# A nanobody on a DUF4926 domain: the residues at the interface

## The starting design and how it sits

The target is a DUF4926 domain-containing protein from an Actinomycetota bacterium, and the binder is a nanobody of 123 residues. Every structure here is a computer model, and every outcome is a prediction scored from such models, not a measurement.

Target sequence: MLTMDYRMVDVLNADQLEENDLIGIAESIVKIISITPTKEGFVLIHEDEYGEKDVLEIFDDEQFELFILE

Starting nanobody sequence: QVQLQESGGGLVQAGGSLRLTCALSERIPNLVWMGWFRQPPGKEREFVASLVVSDGIIHYTDSVKGRFTISRDNAENTLYLQMNSLKTEDTAVYYCAALESLPPGVRRSYDYWGQGTQVTVSS

The two are predicted to dock like this:
Amino acid sequence: MLTMDYRMVDVLNADQLEENDLIGIAESIVKIISITPTKEGFVLIHEDEYGEKDVLEIFDDEQFELFILE
Amino acid sequence: QVQLQESGGGLVQAGGSLRLTCALSERIPNLVWMGWFRQPPGKEREFVASLVVSDGIIHYTDSVKGRFTISRDNAENTLYLQMNSLKTEDTAVYYCAALESLPPGVRRSYDYWGQGTQVTVSS
Repeated sequence: MLTMDYRMVDVLNADQLEENDLIGIAESIVKIISITPTKEGFVLIHEDEYGEKDVLEIFDDEQFELFILE
Repeated sequence: QVQLQESGGGLVQAGGSLRLTCALSERIPNLVWMGWFRQPPGKEREFVASLVVSDGIIHYTDSVKGRFTISRDNAENTLYLQMNSLKTEDTAVYYCAALESLPPGVRRSYDYWGQGTQVTVSS
């Protein structure tokens, strides 16, 4: 039986995030689809494991767990 | 209190055009972002286009680039999506959304969503 496992590999500052990164948001892991700067941070478009897109504002002083899928 | 209402959807033949309008019932303080998502039949909601309020940076998903145009009229509290060269795969319920930046010390912005407007593109 094949399972999908996420492994946390780093903690990134908001300005270190890149498209296609898998990051922790609240209790979920999401893939970053786009990152757009604002005056105090960024707006992310992100995709959950089912492909559903959503939007979130993040701030310059925030940090995020970075994951890889094994 | 703030409500977003989409309009302008309908049935259109492939190659045609539609203009969607999203009206905000009142001004959102500290509005930072507005955008359009869509949900095709039997699929999850996907991103279409967005606009950052402060500097007007615009983003489109690849499948609509060159065909769709997002714009905003600040004076009328209105967001638009001009959809040209429509294809059957553009068939979806279209939602507008907006983000309000909350005061310092609040971790998450507050998001507003419309109820959606149906766009159906026939071949």

Residues are numbered sequentially along each chain, not by an antibody scheme. In the starting model, the nanobody covers a mostly β-stranded face of the target. At its middle, the binder's W33 (CDR1) rests against the target's V43, I45 and V55, while V32 beside it meets E57. The framework contributes as well: F37 lies against K53, D54 and V55, F47 touches I45, and R45 forms salt bridges with E52 and D54. From CDR2, I57 reaches T36. CDR3 brings L99 to V55 and L56, S101 to a hydrogen bond with E57, R107 to a salt bridge with E62, and R108 to L56. Two binder acids lie close to target acids: E44 near E52, and D111 near D54. This design is the first parent; each mutant is compared with the parent of its moment and takes its place only if it ranks better.

## CDR2 beside T36 to K39

The first mutant carries V52A and S54T, and it ranks worse than the parent. Both positions lie in CDR2, where V52 lightly meets the target's T36, P37 and T38, and S54 grazes K39. The mutant's model is too uncertain to give a trustworthy set of new contacts. Alanine is smaller than valine and offers less hydrophobic surface, which may contribute, but the two replacements are not separated.

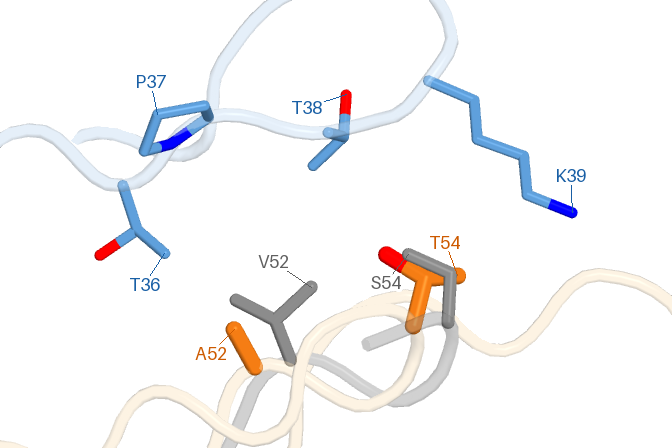
Close-up of V52A and S54T near the target's T36, P37, T38 and K39, with the old side chains in gray, the new ones in orange and the target's residues in blue. Each close-up shows one of several predicted models, with close polar atoms joined by dashes; only those that persist from model to model count as bonds in the text.

## W33 and the CDR3 loop

W33M and L99R come next, and together they underperform the parent in silico. W33 covers V43, I45 and V55, and L99, in CDR3, lies on V55 and L56. No reliable arrangement emerges for the mutant. Arginine puts a positive charge where leucine met two hydrophobic residues, a plausible cost, though the loss of tryptophan may matter equally.

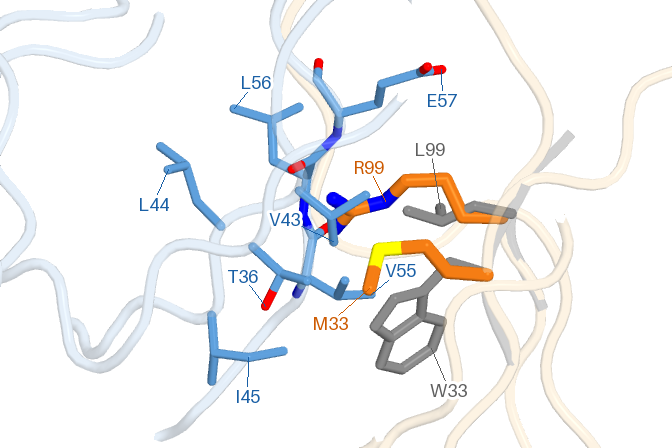
Close-up of W33M and L99R, the variant laid onto the parent's pose, with target residues including V43, I45, V55, L56 and E57.

The next mutant combines W33F with V106E, and it too ranks worse. Phenylalanine keeps an aromatic ring at position 33 but is smaller than tryptophan, so it may cover V43, I45 and V55 less fully. V106, in CDR3, has no steady contact with the target to lose. Again the model is not dependable enough to show what replaces the old contacts, and the pair leaves the blame undivided.

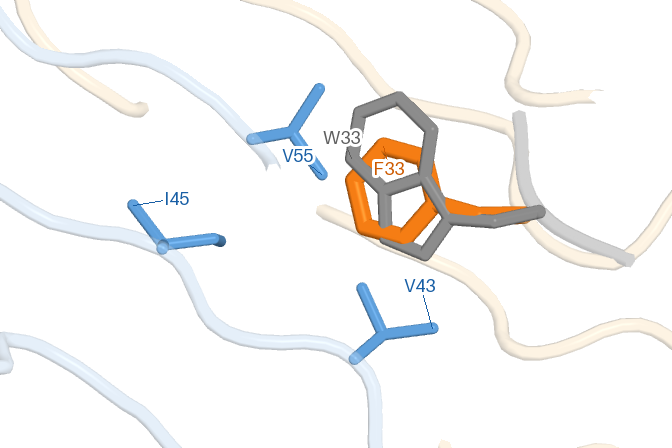
Close-up of W33F beside the target's V43, I45 and V55.

D111P is a single replacement near the end of CDR3, and it outperforms the parent by a wide margin in silico. The aspartate sits close to the target's D54, like charge near like charge; the proline rests on V55 instead. Relief of that repulsion is a likely reason. Elsewhere, V32 gains T38 and the R108 side chain gains a hydrogen bond to the backbone of E57, while L99 gives up V55. The mutant becomes the parent, and since nothing else was changed, the predicted gain belongs to D111P.

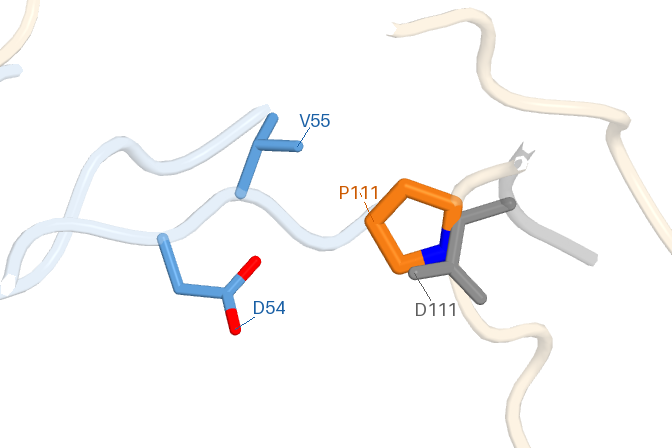
Close-up of D111P beside the target's D54 and V55.

## I57 in CDR2 and S101 in CDR3

With P111 in place, I57L and S101T are introduced together, and the mutant ranks level with the parent. At position 57, isoleucine only lightly meets T36, and leucine makes a fuller contact with it. At position 101, threonine keeps serine's hydrogen bond to E57, as its own hydroxyl would allow. L99 trades E57 for V55. The parent stays.

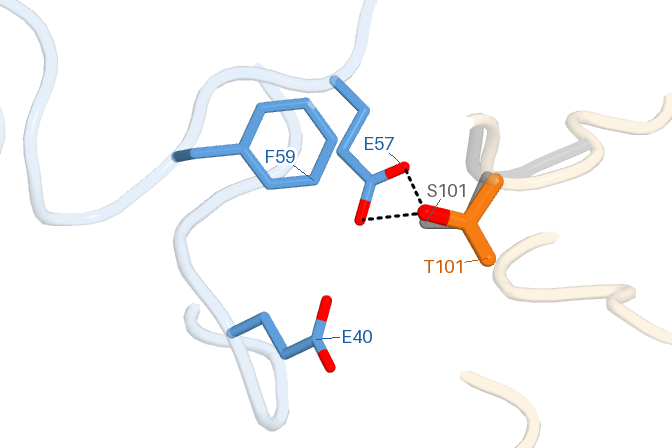
Close-up of S101T near the target's E40, E57 and F59.

## V32 in CDR1, with CDR3

V32Y and L102W make up the next mutant, which ranks far worse than the parent. V32 touches T38 and E57, while L102, in CDR3, has only slight contact with E57 and F59. Both new side chains are much larger than the old ones and may be hard to accommodate, but the predicted placement is too unsure to show where they go.

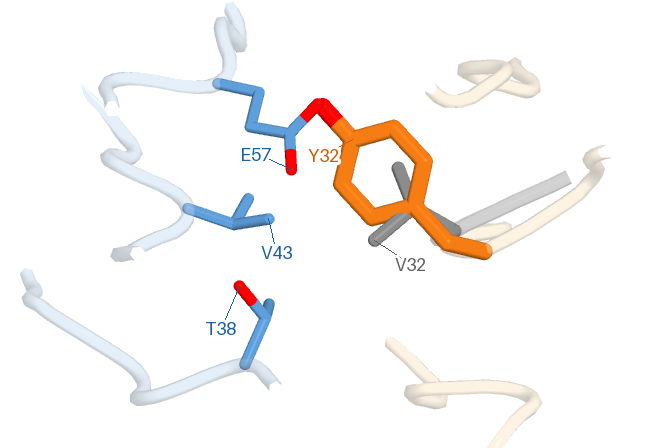
Close-up of V32Y, the variant laid onto the parent's pose, near the target's T38, V43 and E57.

A mutant with V32M and S101G also underperforms the parent. Methionine keeps the contact with E57 but exchanges T38 for V43. Glycine has no side chain with which to keep the hydrogen bond to E57, and only a slight touch remains, which is a probable part of the loss. W33 also lets go of I45. The parent is unchanged.

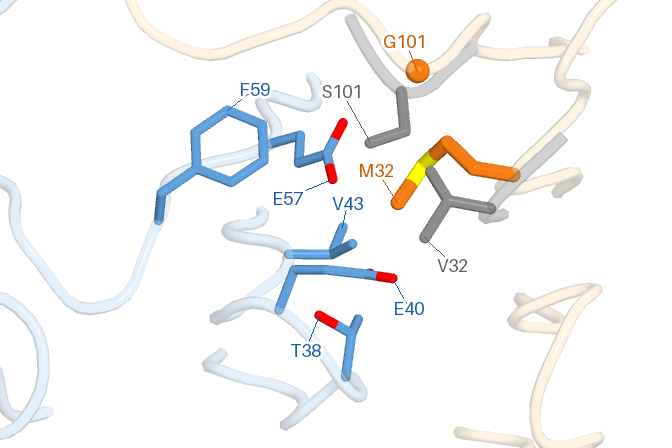
Close-up of V32M and S101G near the target's T38, E40, V43, E57 and F59.

V32T paired with R108L ranks far worse. Threonine holds on to E57 but loses T38. R108 has been forming a salt bridge with E62 and a side-chain hydrogen bond to the backbone of E57; L108 has no steady contact with the target. An uncharged leucine cannot replace that salt bridge, which probably weighs on the prediction, and a regained contact between L99 and V55 does not make up for it.

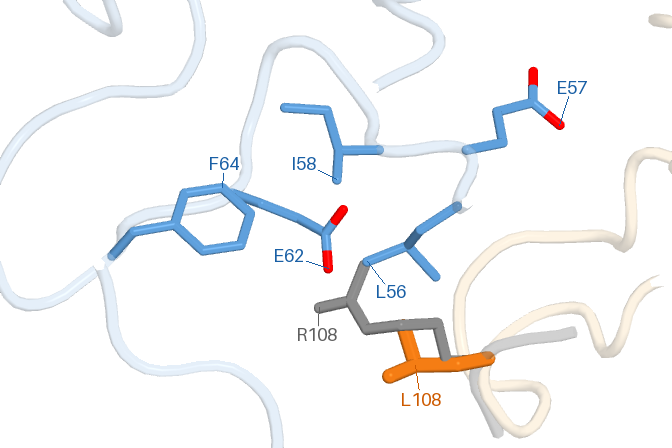
Close-up of R108L near the target's L56, E57, I58, E62 and F64.

## CDR2 and the far end of CDR3

S54R and P111V are tried together, and the mutant ranks worse than the parent. R54 makes more contact with K39 than serine did, but both residues are positively charged, so the added contact may be unfavorable. V111 still lies on V55, as proline does. Meanwhile V32, itself unchanged, loses both T38 and E57. Which replacement causes the drop remains open.

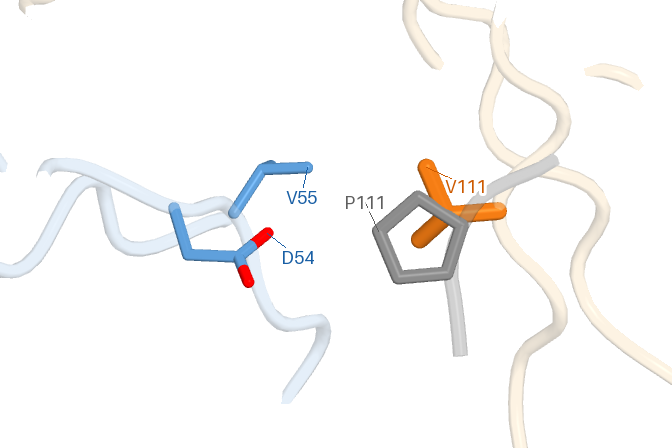
Close-up of P111V beside the target's D54 and V55.

V52I and L102S form the next pair, and this mutant outperforms the parent. In CDR2, V52 rests on T36 alone, whereas I52 touches T36, T38 and V43. The slightly larger hydrophobic side chain may account for the wider contact. S102 has the same slight contact with E57 and F59 as leucine had, and V32 loses T38. The contacts point toward I52, but the pair does not prove it. Both replacements are carried forward in the new parent.

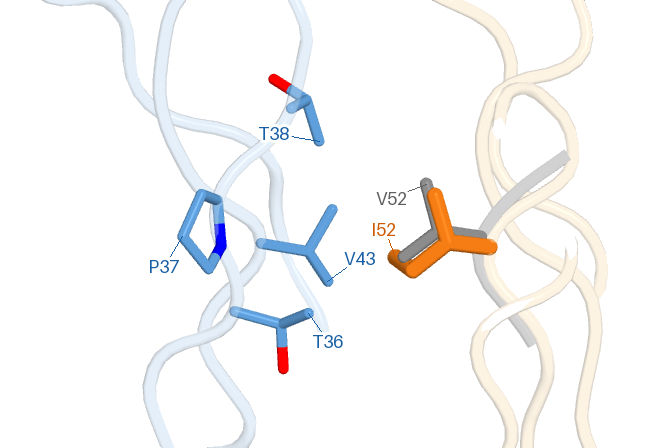
Close-up of V52I near the target's T36, P37, T38 and V43.

On this parent, S54L and R108L together rank worse. L54 stays against K39, just as serine does. L108 settles on A26 and gives up both the salt bridge with E62 and the hydrogen bond to the backbone of E57. R107 picks up a salt bridge with E62, and H59 gains T36, yet the prediction still falls. The missing charge at 108 is a reasonable suspect, with S54L not excluded.

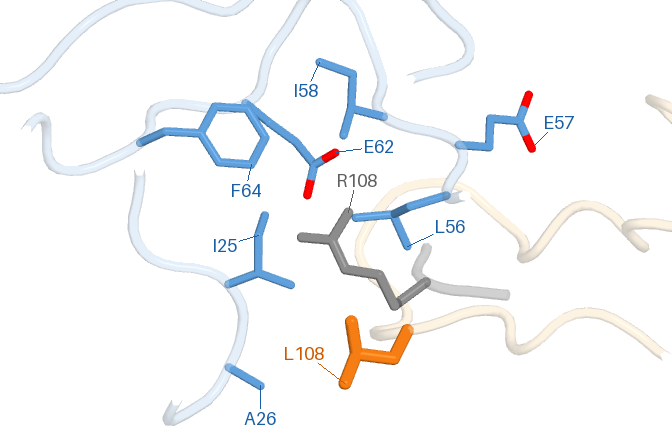
Close-up of R108L near target residues including A26, L56, E57 and E62.

## W33, R108 and position 102

W33A and R108N are combined next, and the mutant ranks far worse than the parent. Alanine removes nearly all of the side chain that covers V43, I45 and V55, and asparagine is polar but lacks the charge for a salt bridge with E62. Either loss could hurt. The modelled complex is too uncertain to reveal any substitute contacts.

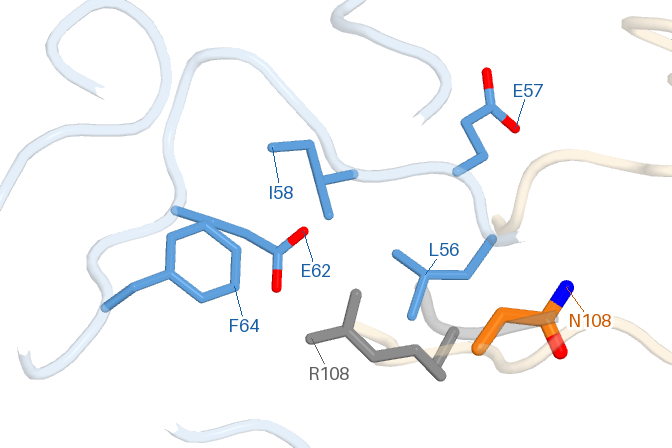
Close-up of R108N, the variant laid onto the parent's pose, near the target's L56, E57, I58, E62 and F64.

With I58T and S102L, the mutant performs about the same as the parent. I58, in CDR2, has no steady contact with the target, and neither does T58. S102L restores the earlier leucine, and the slight contact with E57 and F59 persists. V32 regains T38 and H59 gains T36, without a clear change in rank. The parent remains in place.

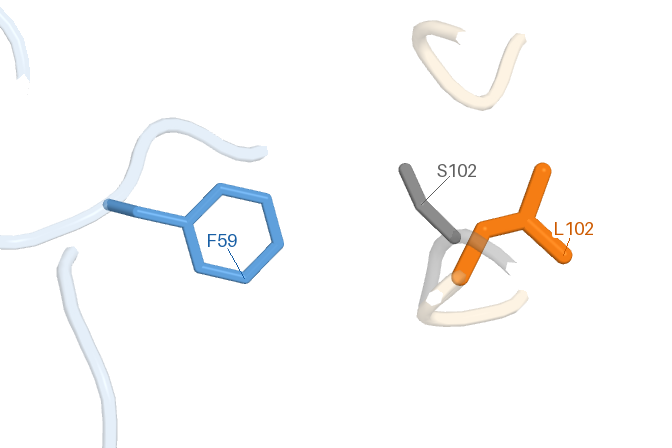
Close-up of S102L near the target's F59.

## The CDR3 contacts with L56, E57 and V55

L99P and S101N enter together, and the result ranks far worse. In the parent, L99 lies on L56 and E57, and S101 holds its hydrogen bond to E57. Proline has a smaller hydrophobic side chain than leucine, which may weaken the first of these contacts. The mutant's binding arrangement cannot be modelled with confidence, so the fate of the hydrogen bond is unknown.

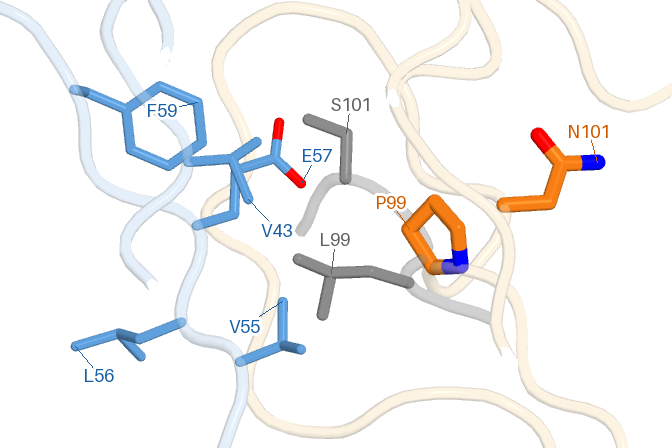
Close-up of L99P and S101N near the target's V43, V55, L56, E57 and F59.

V32N and P111F are the next pair, and they too fall far below the parent. V32 touches E57 here, and P111 rests on V55. Asparagine swaps a hydrophobic side chain for a polar one, while phenylalanine is far bulkier than proline; either may disturb the fit. No trustworthy new contacts are available to choose between them.

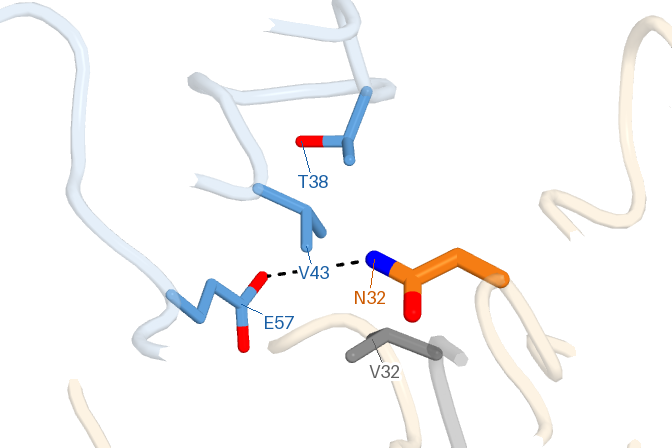
Close-up of V32N near the target's T38, V43 and E57.

S101T returns, this time alone, and the mutant matches the parent in rank. Threonine again keeps the hydrogen bond to E57. Both residues carry a hydroxyl, which probably explains why the exchange is neutral. The parent keeps its serine.

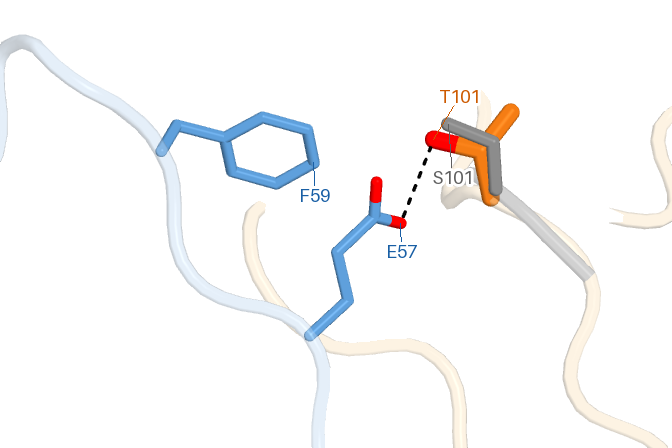
Close-up of S101T near the target's E57 and F59.

## Positions 55 and 110

D55S, in CDR2, and Y110Q, in CDR3, are introduced together, and the mutant ranks better than the parent. Neither position has a steady contact with the target before or after the change. V32 regains T38 and I57 regains T36, but the contacts do not show how the replacements bring this about, or which one matters. Both are carried forward.

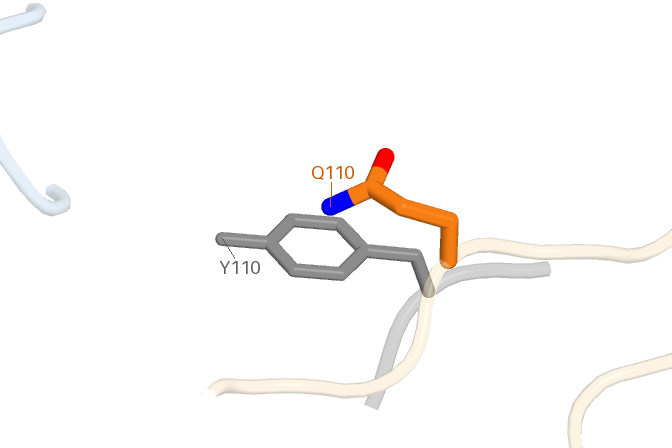
Close-up of Y110Q, with no target residue close enough to be drawn.

## The resulting design

This last mutant is the best of the series. It differs from the starting design by V52I, D55S, L102S, Y110Q and D111P, and it is predicted to be far better than that design, with a confidently modelled interface.

Final nanobody sequence: QVQLQESGGGLVQAGGSLRLTCALSERIPNLVWMGWFRQPPGKEREFVASLIVSSGIIHYTDSVKGRFTISRDNAENTLYLQMNSLKTEDTAVYYCAALESSPPGVRRSQPYWGQGTQVTVSS

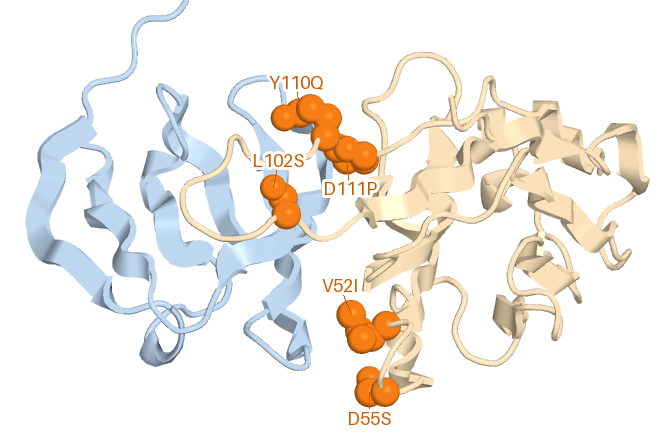
The whole final complex, with the target in pale blue, the binder in pale orange and the side chains that differ from the start as orange spheres.

## What this target wants from a binder

The predictions favor a large aromatic side chain at the center. W33 covers V43, I45 and V55, and methionine, phenylalanine and alanine all appear in mutants that rank worse, though always beside a second replacement. Next to it, a small hydrophobic residue at 32 is the safest choice: tyrosine, methionine, threonine and asparagine all occur in losing pairs.

In CDR2, position 52 seems to suit a branched hydrophobic side chain that reaches T36, T38 and V43. Isoleucine arrives with a gain and alanine with a loss, each in a pair. Serine at 54 is best left alone, since threonine, arginine and leucine all come with losses, again never in isolation. Position 57 accepts isoleucine or leucine against T36.

In CDR3, the predictions favor leucine at 99, a hydroxyl at 101 to bond with E57, and a positive charge at 108 to pair with E62. Serine and threonine are interchangeable at 101, while mutants with glycine or asparagine there rank worse. Removing the arginine at 108 accompanies a loss every time, even when R107 takes over the salt bridge with E62.

The clearest single lesson concerns position 111: avoid an acid facing D54, and prefer proline against V55. Valine and phenylalanine there belong to losing pairs, so lack of charge alone may not be enough. The framework residues F37, R45 and F47 also carry much of the modelled interface, but they were never varied, so keeping them is a precaution, not a tested rule. Finally, D55S and Y110Q are a reminder that residues without direct contacts can still shift a prediction, for reasons the contacts leave open.